Mutations in a minibinder against a phage head-tail adapter protein

The target is a phage head-tail adapter protein from Bacilli: MSNYDHEVTLLGQTIVSDNLGNQTPVDSKNTILCEKLPVSRAEFYTAGANGMKPTLILKVHGFEYDNEAELLFDGVRYNIIKTYSPDFEEIELTCQVAMGRAGGSDEDKTG

The starting binder is: SFAPLKQQVVDLNQIIAKHIKLLYPKDREEARRKIYRLLDQIKAAKRAGDKRRYQELINQLADVAEDIIRKVAEVIAANN

This is the structural model for those sequences.
Amino acid sequence: MSNYDHEVTLLGQTIVSDNLGNQTPVDSKNTILCEKLPVSRAEFYTAGANGMKPTLILKVHGFEYDNEAELLFDGVRYNIIKTYSPDFEEIELTCQVAMGRAGGSDEDKTG
Amino acid sequence: SFAPLKQQVVDLNQIIAKHIKLLYPKDREEARRKIYRLLDQIKAAKRAGDKRRYQELINQLADVAEDIIRKVAEVIAANN
Repeated sequence: MSNYDHEVTLLGQTIVSDNLGNQTPVDSKNTILCEKLPVSRAEFYTAGANGMKPTLILKVHGFEYDNEAELLFDGVRYNIIKTYSPDFEEIELTCQVAMGRAGGSDEDKTG
Repeated sequence: SFAPLKQQVVDLNQIIAKHIKLLYPKDREEARRKIYRLLDQIKAAKRAGDKRRYQELINQLADVAEDIIRKVAEVIAANN
């Protein structure tokens, strides 16, 4: 049974159109419920062998995830490096701490 | 097998994910509650092997998706 007892903020961008036909990209922040999952031993060793170390796996509802590349969890920004749908209702997000890349220090529409 | 029906749910989730974040907060939370309940019922119908109930619930999820799209159109119209 899933226990969605944490919050996560998905960071993305969407295009909005007004009735005049103007299209403007808008940064999106969407705070949703999630479950924090343990990192499996196999995932730990596989990521380490490739020079990546996933530090967070979050389970979210499939209807909440729109292919965002980044998220905020407990005040820390992560890159979403892998997604996996073990069930049609849910998506697992494998995340790695963002280490000073573009957008890591800027909260507005310019990175 | 449930594979074709599973794909319908996946497709509906993608449609919903594209639109639900554009709703006003009250409408978004209302939609979330409906979807949470439907997904729980869909999971139970799959576990019971009840394909008729599964399809009925998928139709209800499609109705929720249509309502979300309609309300998003209202939000867009209100911003002109």

Nothing here is measured in a lab; every structure and outcome is a computed prediction.

Q: Is N13W, in the binder's first helix, predicted to favour or disfavour binding?

A: It is predicted to disfavour binding. Asn13 rests against target Gly62 and Phe63 and hydrogen-bonds to the backbone of target Phe88. Tryptophan keeps that bond but trades the Gly62 contact for packing against Phe88, and binder Lys43 loses its salt bridge to target Glu89. The large ring may shift the fit.

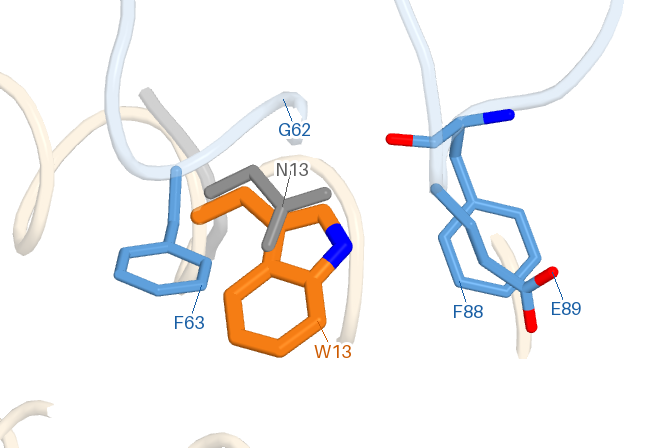
N13W is shown with the old side chain in gray, the new one in orange, and target Gly62, Phe63, Phe88 and Glu89 in blue. Throughout, dashed lines are the polar contacts of just the one model drawn; the text follows the consensus of the predictions, so the two can differ.

Q: Would the I16R variant be expected to bind more weakly than the starting design, or more strongly?

A: More weakly, by prediction. Ile16, in the binder's first helix, lies against target Phe63, and with arginine no reliable binding arrangement emerges. A charged group probably suits this hydrophobic spot poorly.

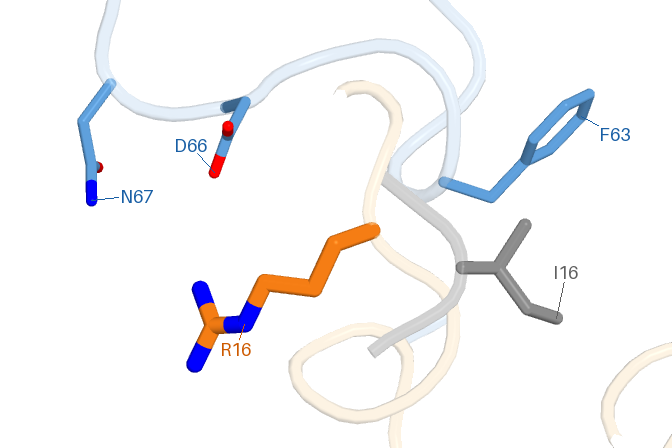
I16R is shown with target Phe63, Asp66 and Asn67.

Q: Does V10F leave the target bound more firmly in the model?

A: No, about as firmly, as modelled. Valine and phenylalanine both touch target Phe88 from the binder's first helix, so there seems to be room for a ring but no reward for it. Val10 stays.

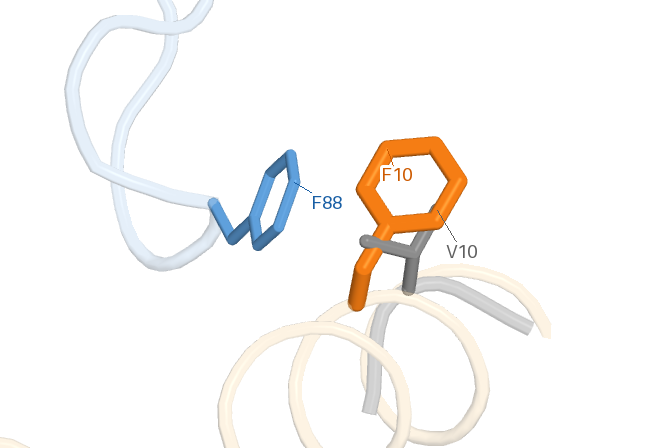
V10F is shown beside target Phe88.

Q: What about R32F, in the binder's second helix: does it favour or disfavour predicted binding?

A: It strongly disfavours predicted binding. Arg32 hydrogen-bonds to target Asn30, leans on Phe63 and Glu64, and forms a salt bridge with Glu64. The variant cannot be placed with confidence, plausibly because phenylalanine adds bulk and can replace neither polar interaction.

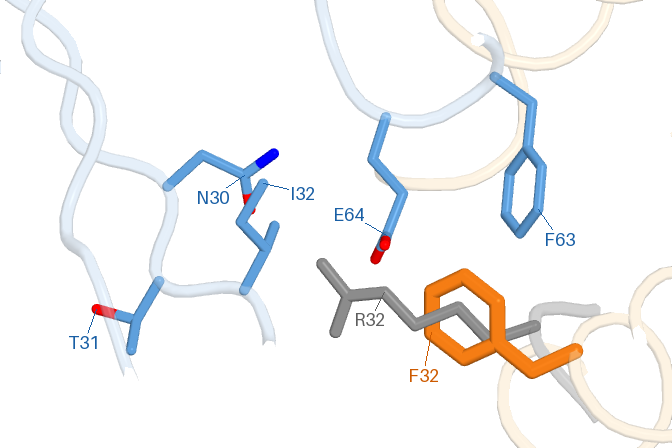
R32F is shown with target Asn30, Phe63 and Glu64.

Q: Should we expect A17E to weaken binding or strengthen it?

A: It is expected to weaken it greatly. Ala17, in the binder's first helix, nestles against target Phe63, Tyr65 and Asp66, close enough for a backbone-to-backbone hydrogen bond with Phe63. Glutamate yields no dependable complex. It probably crowds this close approach while bringing negative charge near Asp66.

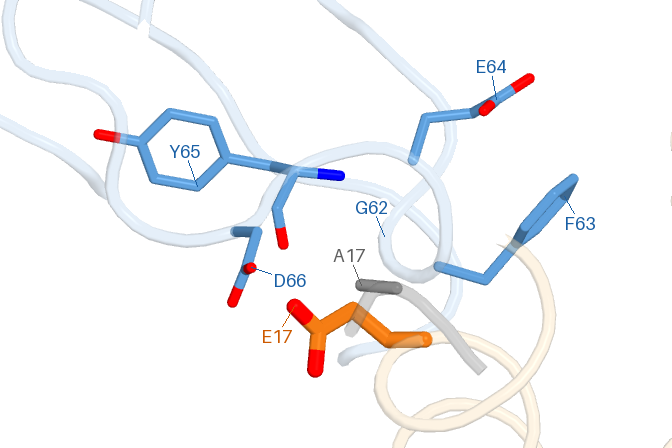
A17E is shown with target Phe63, Tyr65 and Asp66.

Q: Is the target predicted to be held more firmly with K43T?

A: No, the predicted hold is about the same. Lys43, in the binder's second helix, lies along target Glu89 and forms a salt bridge with it. Threonine hydrogen-bonds to Glu89 instead, which may compensate. The mutation is not kept.

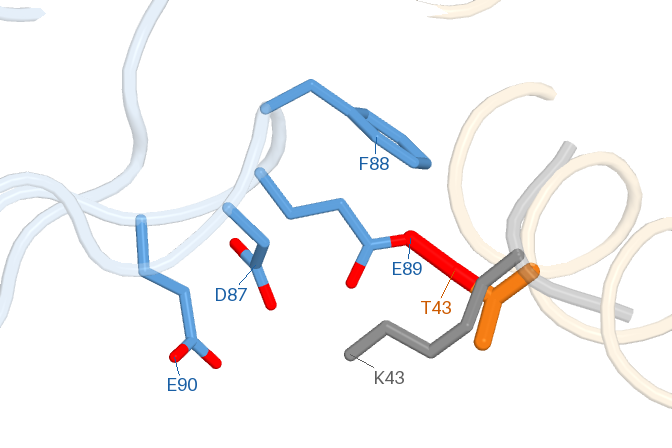
K43T is shown with target Asp87, Phe88, Glu89 and Glu90.

Q: Does I35T help or hinder binding in the prediction?

A: It hinders predicted binding. Both side chains reach target Phe63 from the binder's second helix, so the contacts alone do not explain the loss. The smaller, more polar threonine may cover the ring less well.

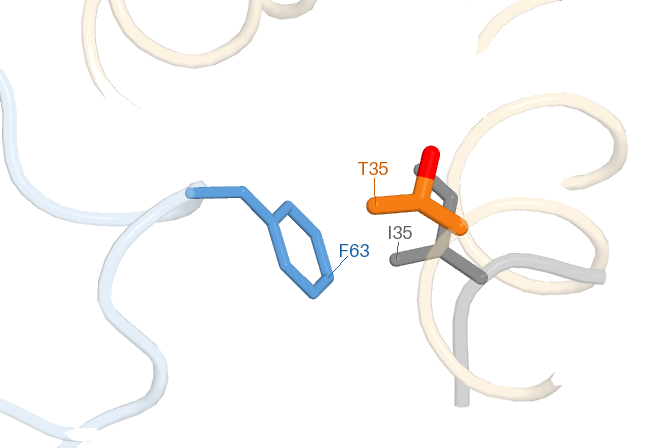
I35T is shown beside target Phe63.

Q: Would modelled binding be weaker or stronger with K6E, near the start of the binder's first helix?

A: Stronger, as modelled. Glutamate touches target Phe88, as lysine does. Elsewhere, binder Arg32 gains a hydrogen bond to the backbone of target Thr31, while binder Asn13 loses its bond to the Phe88 backbone. This exchange does not clearly explain the gain. K6E is carried forward, and this variant becomes the best design so far.

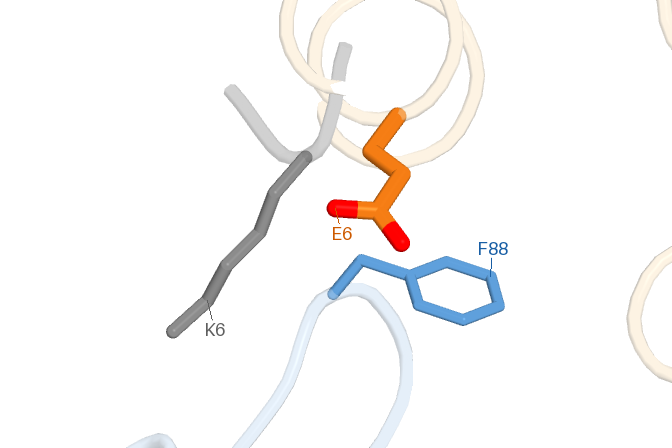
K6E is shown beside target Phe88.

Q: Does adding R32Y give a firmer predicted hold than the best design so far has?

A: No, the predicted hold is far weaker. Binder Arg32 hydrogen-bonds to target Asn30 and the Thr31 backbone and pairs with Glu64, whereas the tyrosine variant has no trustworthy placement. A hydroxyl on a rigid ring apparently cannot stand in for arginine's flexible, positively charged end.

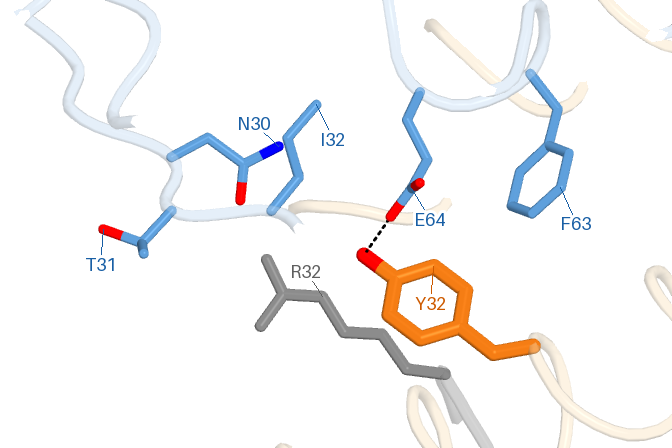
R32Y is shown with target Asn30, Thr31, Phe63 and Glu64.

Q: Is R32V expected to favour or disfavour binding?

A: It is expected to disfavour binding. Valine touches target Phe63 but gives up arginine's links to Asn30, Thr31 and Glu64. The penalty is milder than with tyrosine, which suggests that losing these polar bonds is one cost and fitting in a ring is another.

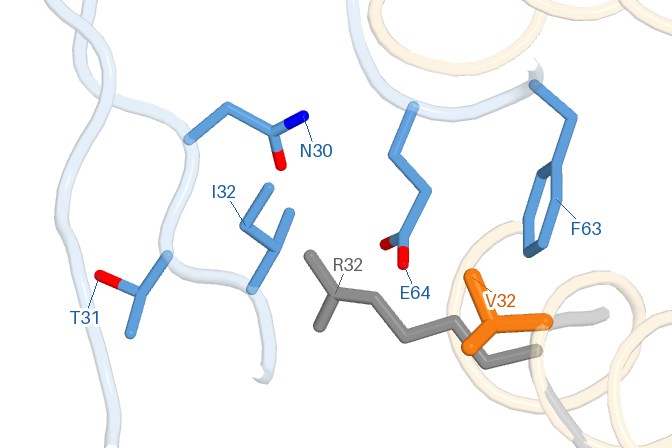
R32V is shown with target Asn30, Thr31, Phe63 and Glu64.

Q: Would the K43F variant be predicted to bind more weakly than the best design so far, or more strongly?

A: More weakly, the prediction says. Phenylalanine lies against target Phe88 and Glu89, and binder Asn13 regains its bond to the Phe88 backbone, but lysine's salt bridge with Glu89 is gone. Since threonine is tolerated here in the starting design, Glu89 seems to prefer a polar partner, charged or not.

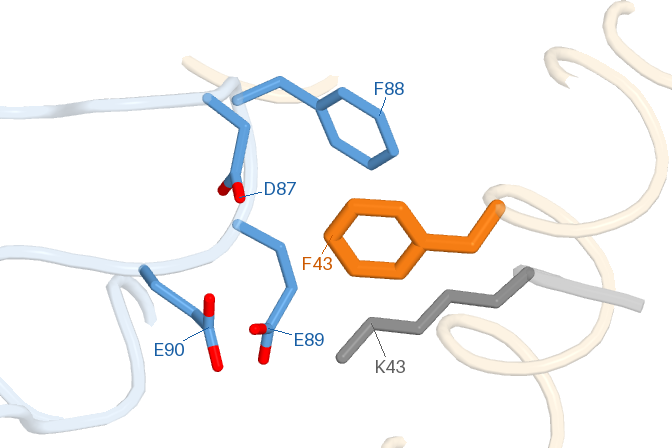
K43F is shown with target Asp87, Phe88, Glu89 and Glu90.

Q: Does I35W leave the target more firmly bound in the computation?

A: No, computed binding is much weaker. Binder Ile35 sits against target Phe63, and with tryptophan the model finds no convincing complex. Taken with the threonine result, this suggests a space that needs a hydrophobic side chain of about isoleucine's size.

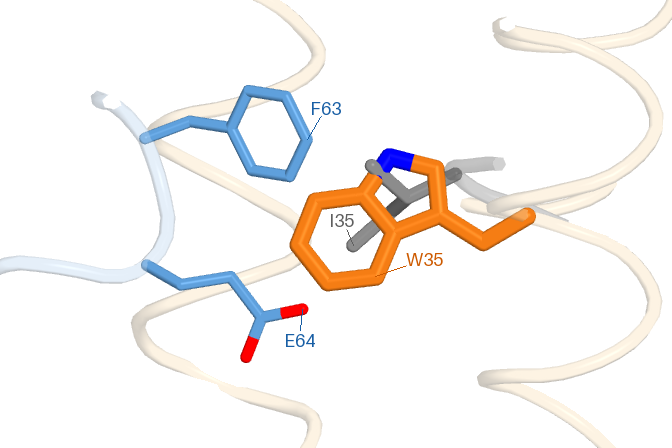
I35W is shown with target Phe63 and Glu64.

Q: Does N13F work for or against predicted binding?

A: It works against predicted binding. In the best design so far, Asn13 touches target Phe63. Phenylalanine reaches Gly62 and Glu89 as well, but binder Arg32 loses its bond to the backbone of target Thr31. As with tryptophan, added bulk here may disturb contacts elsewhere.

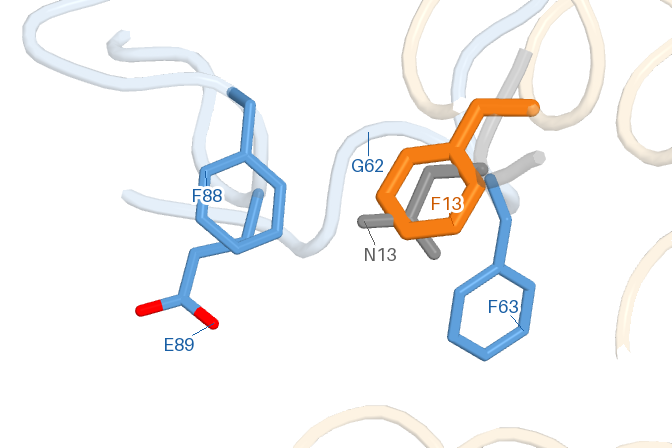
N13F is shown with target Gly62, Phe63, Phe88 and Glu89.

Q: Would A17K make the expected binding weaker or stronger?

A: Weaker binding is expected. Lysine still touches target Phe63 and Asp66 and hydrogen-bonds to the Tyr65 backbone, but alanine's backbone bond with Phe63 disappears. Binder Tyr36 gains a hydrogen bond to target Glu64, while binder Lys18 loses its salt bridge to target Asp66 and binder Arg32 its bond to target Thr31. A long side chain probably spoils the close approach, though lysine may suit the acidic surroundings better than glutamate does.

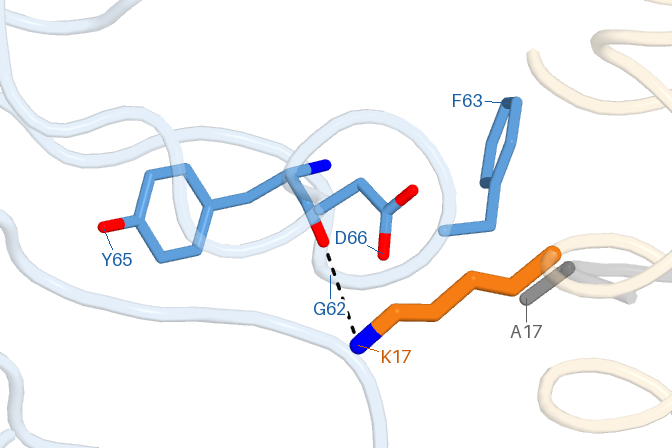
A17K is shown with target Gly62, Phe63, Tyr65 and Asp66, with the old binder laid onto the new pose.

Q: Is the modelled grip on the target any firmer with V9T, in the binder's first helix?

A: No, it is modelled as about equally firm. Threonine resembles valine in shape and keeps the contact with target Phe88. Binder Asn13 recovers its bond to the Phe88 backbone, while binder Lys43 stops packing against target Glu89, changes that may cancel. Val9 stays.

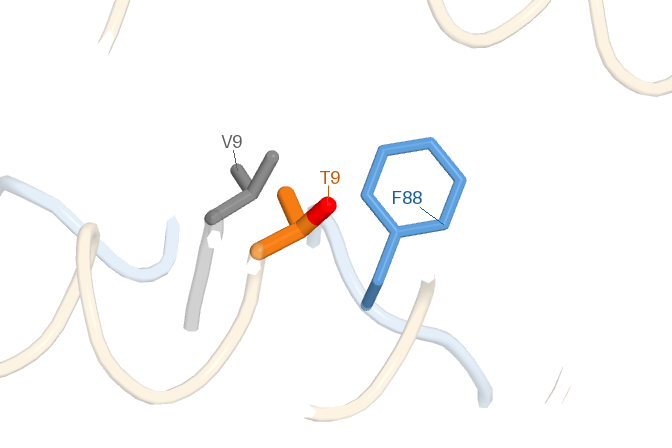
V9T is shown beside target Phe88.

Q: Does V9F favour or disfavour computed binding?

A: It does neither, as computed, and is not kept. Phenylalanine touches target Glu89 as well as Phe88, and binder Asn13 gains contact with target Gly62 and a bond to the Phe88 backbone. However, binder Ile42 and Lys43 lose their packing against Phe88 and Glu89, respectively. The ring seems merely to redistribute contacts.

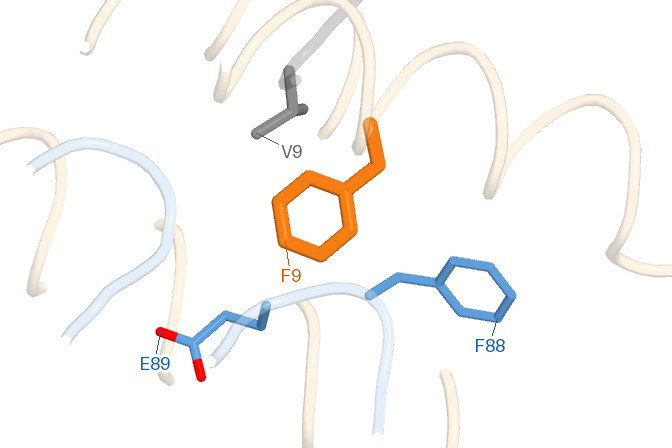
V9F is shown with target Phe88 and Glu89.

Q: Would the R32W variant be predicted to bind more weakly or more strongly?

A: Far more weakly, by prediction. Tryptophan cannot reproduce arginine's network with target Asn30, Thr31 and Glu64, and where the binder sits becomes uncertain. Like phenylalanine and tyrosine, it probably suffers from both its bulk and its lack of charge.

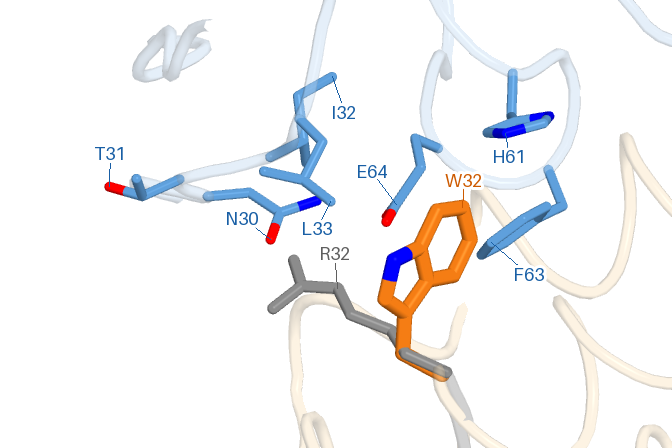
R32W is shown with target Asn30, Thr31, Phe63 and Glu64, with the variant laid onto the earlier design's pose.

Q: Does Y54F, in the binder's third helix, leave the target bound more firmly in the model?

A: Yes, more firmly, as modelled. Tyr54 only grazes target Phe88, whereas phenylalanine settles against it. Removing the hydroxyl may let the ring join the hydrophobic side chains around Phe88 without burying a polar group. Y54F joins K6E in the best design so far.

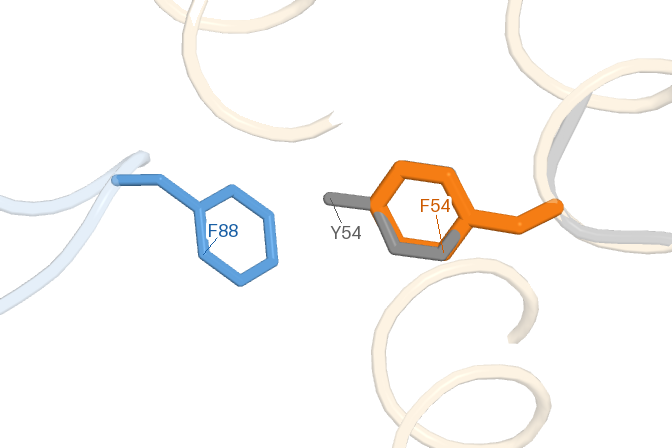
Y54F is shown beside target Phe88, with the old binder laid onto the new pose.

Q: Is I42P, in the binder's second helix, predicted to favour or disfavour binding?

A: It is predicted to do neither. Proline keeps isoleucine's contact with target Phe88. Binder Ala17 and Lys21 gain packing against target Glu64 and Asp66, respectively. Meanwhile binder Tyr36 leaves target His61, binder Leu39 leaves target Phe63 and Glu89, and binder Asp40 approaches the like charge of Glu89. These shifts may balance, although proline generally strains a helix. Ile42 stays.

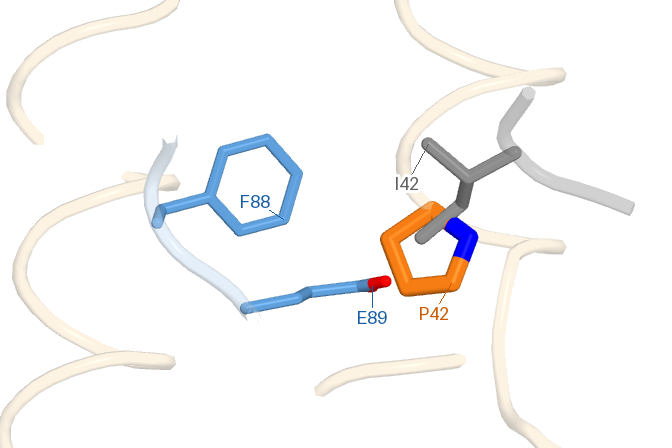
I42P is shown with target Phe88 and Glu89.

The best design overall carries K6E and Y54F and is predicted to bind far better than the start: SFAPLEQQVVDLNQIIAKHIKLLYPKDREEARRKIYRLLDQIKAAKRAGDKRRFQELINQLADVAEDIIRKVAEVIAANN

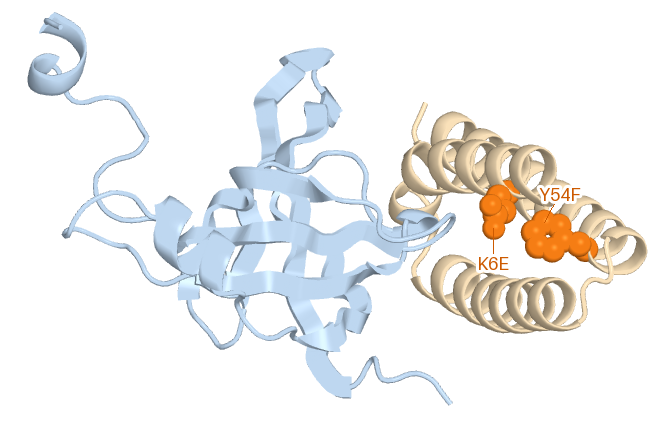
The whole final complex is shown with the target in pale blue, the binder in pale orange, and the side chains changed by K6E and Y54F as orange spheres.

What, then, does this target want? The predictions favour a binder that surrounds target Phe63 and Phe88 with largely hydrophobic side chains and offers polar partners to the acidic residues nearby. Around Phe63, where binder Ile20, Tyr36 and Leu39 also pack, the fit appears exacting. Binder position 13 does better with compact asparagine than with a ring, positions 16 and 35 with isoleucine, and position 17 with alanine, small enough to let the backbones meet.

Around target Phe88 the predictions are more forgiving. Binder positions 9, 10 and 42 tolerate the mutations tried, while glutamate is preferred to lysine at 6 and phenylalanine to tyrosine at 54.

Among the polar contacts, the predictions favour binder Arg32 for target Asn30 and Glu64, and a salt bridge or hydrogen bond from binder position 43 to target Glu89. Binder Lys18 and Lys21 also pair with target Asp66, and Lys21 with Glu68, though no variant tests them. The binder changes to avoid, by these predictions, are aromatic rings at 13, 32, 35 and 43, long charged side chains at 16 and 17, a small polar residue at 35, and the loss of Arg32.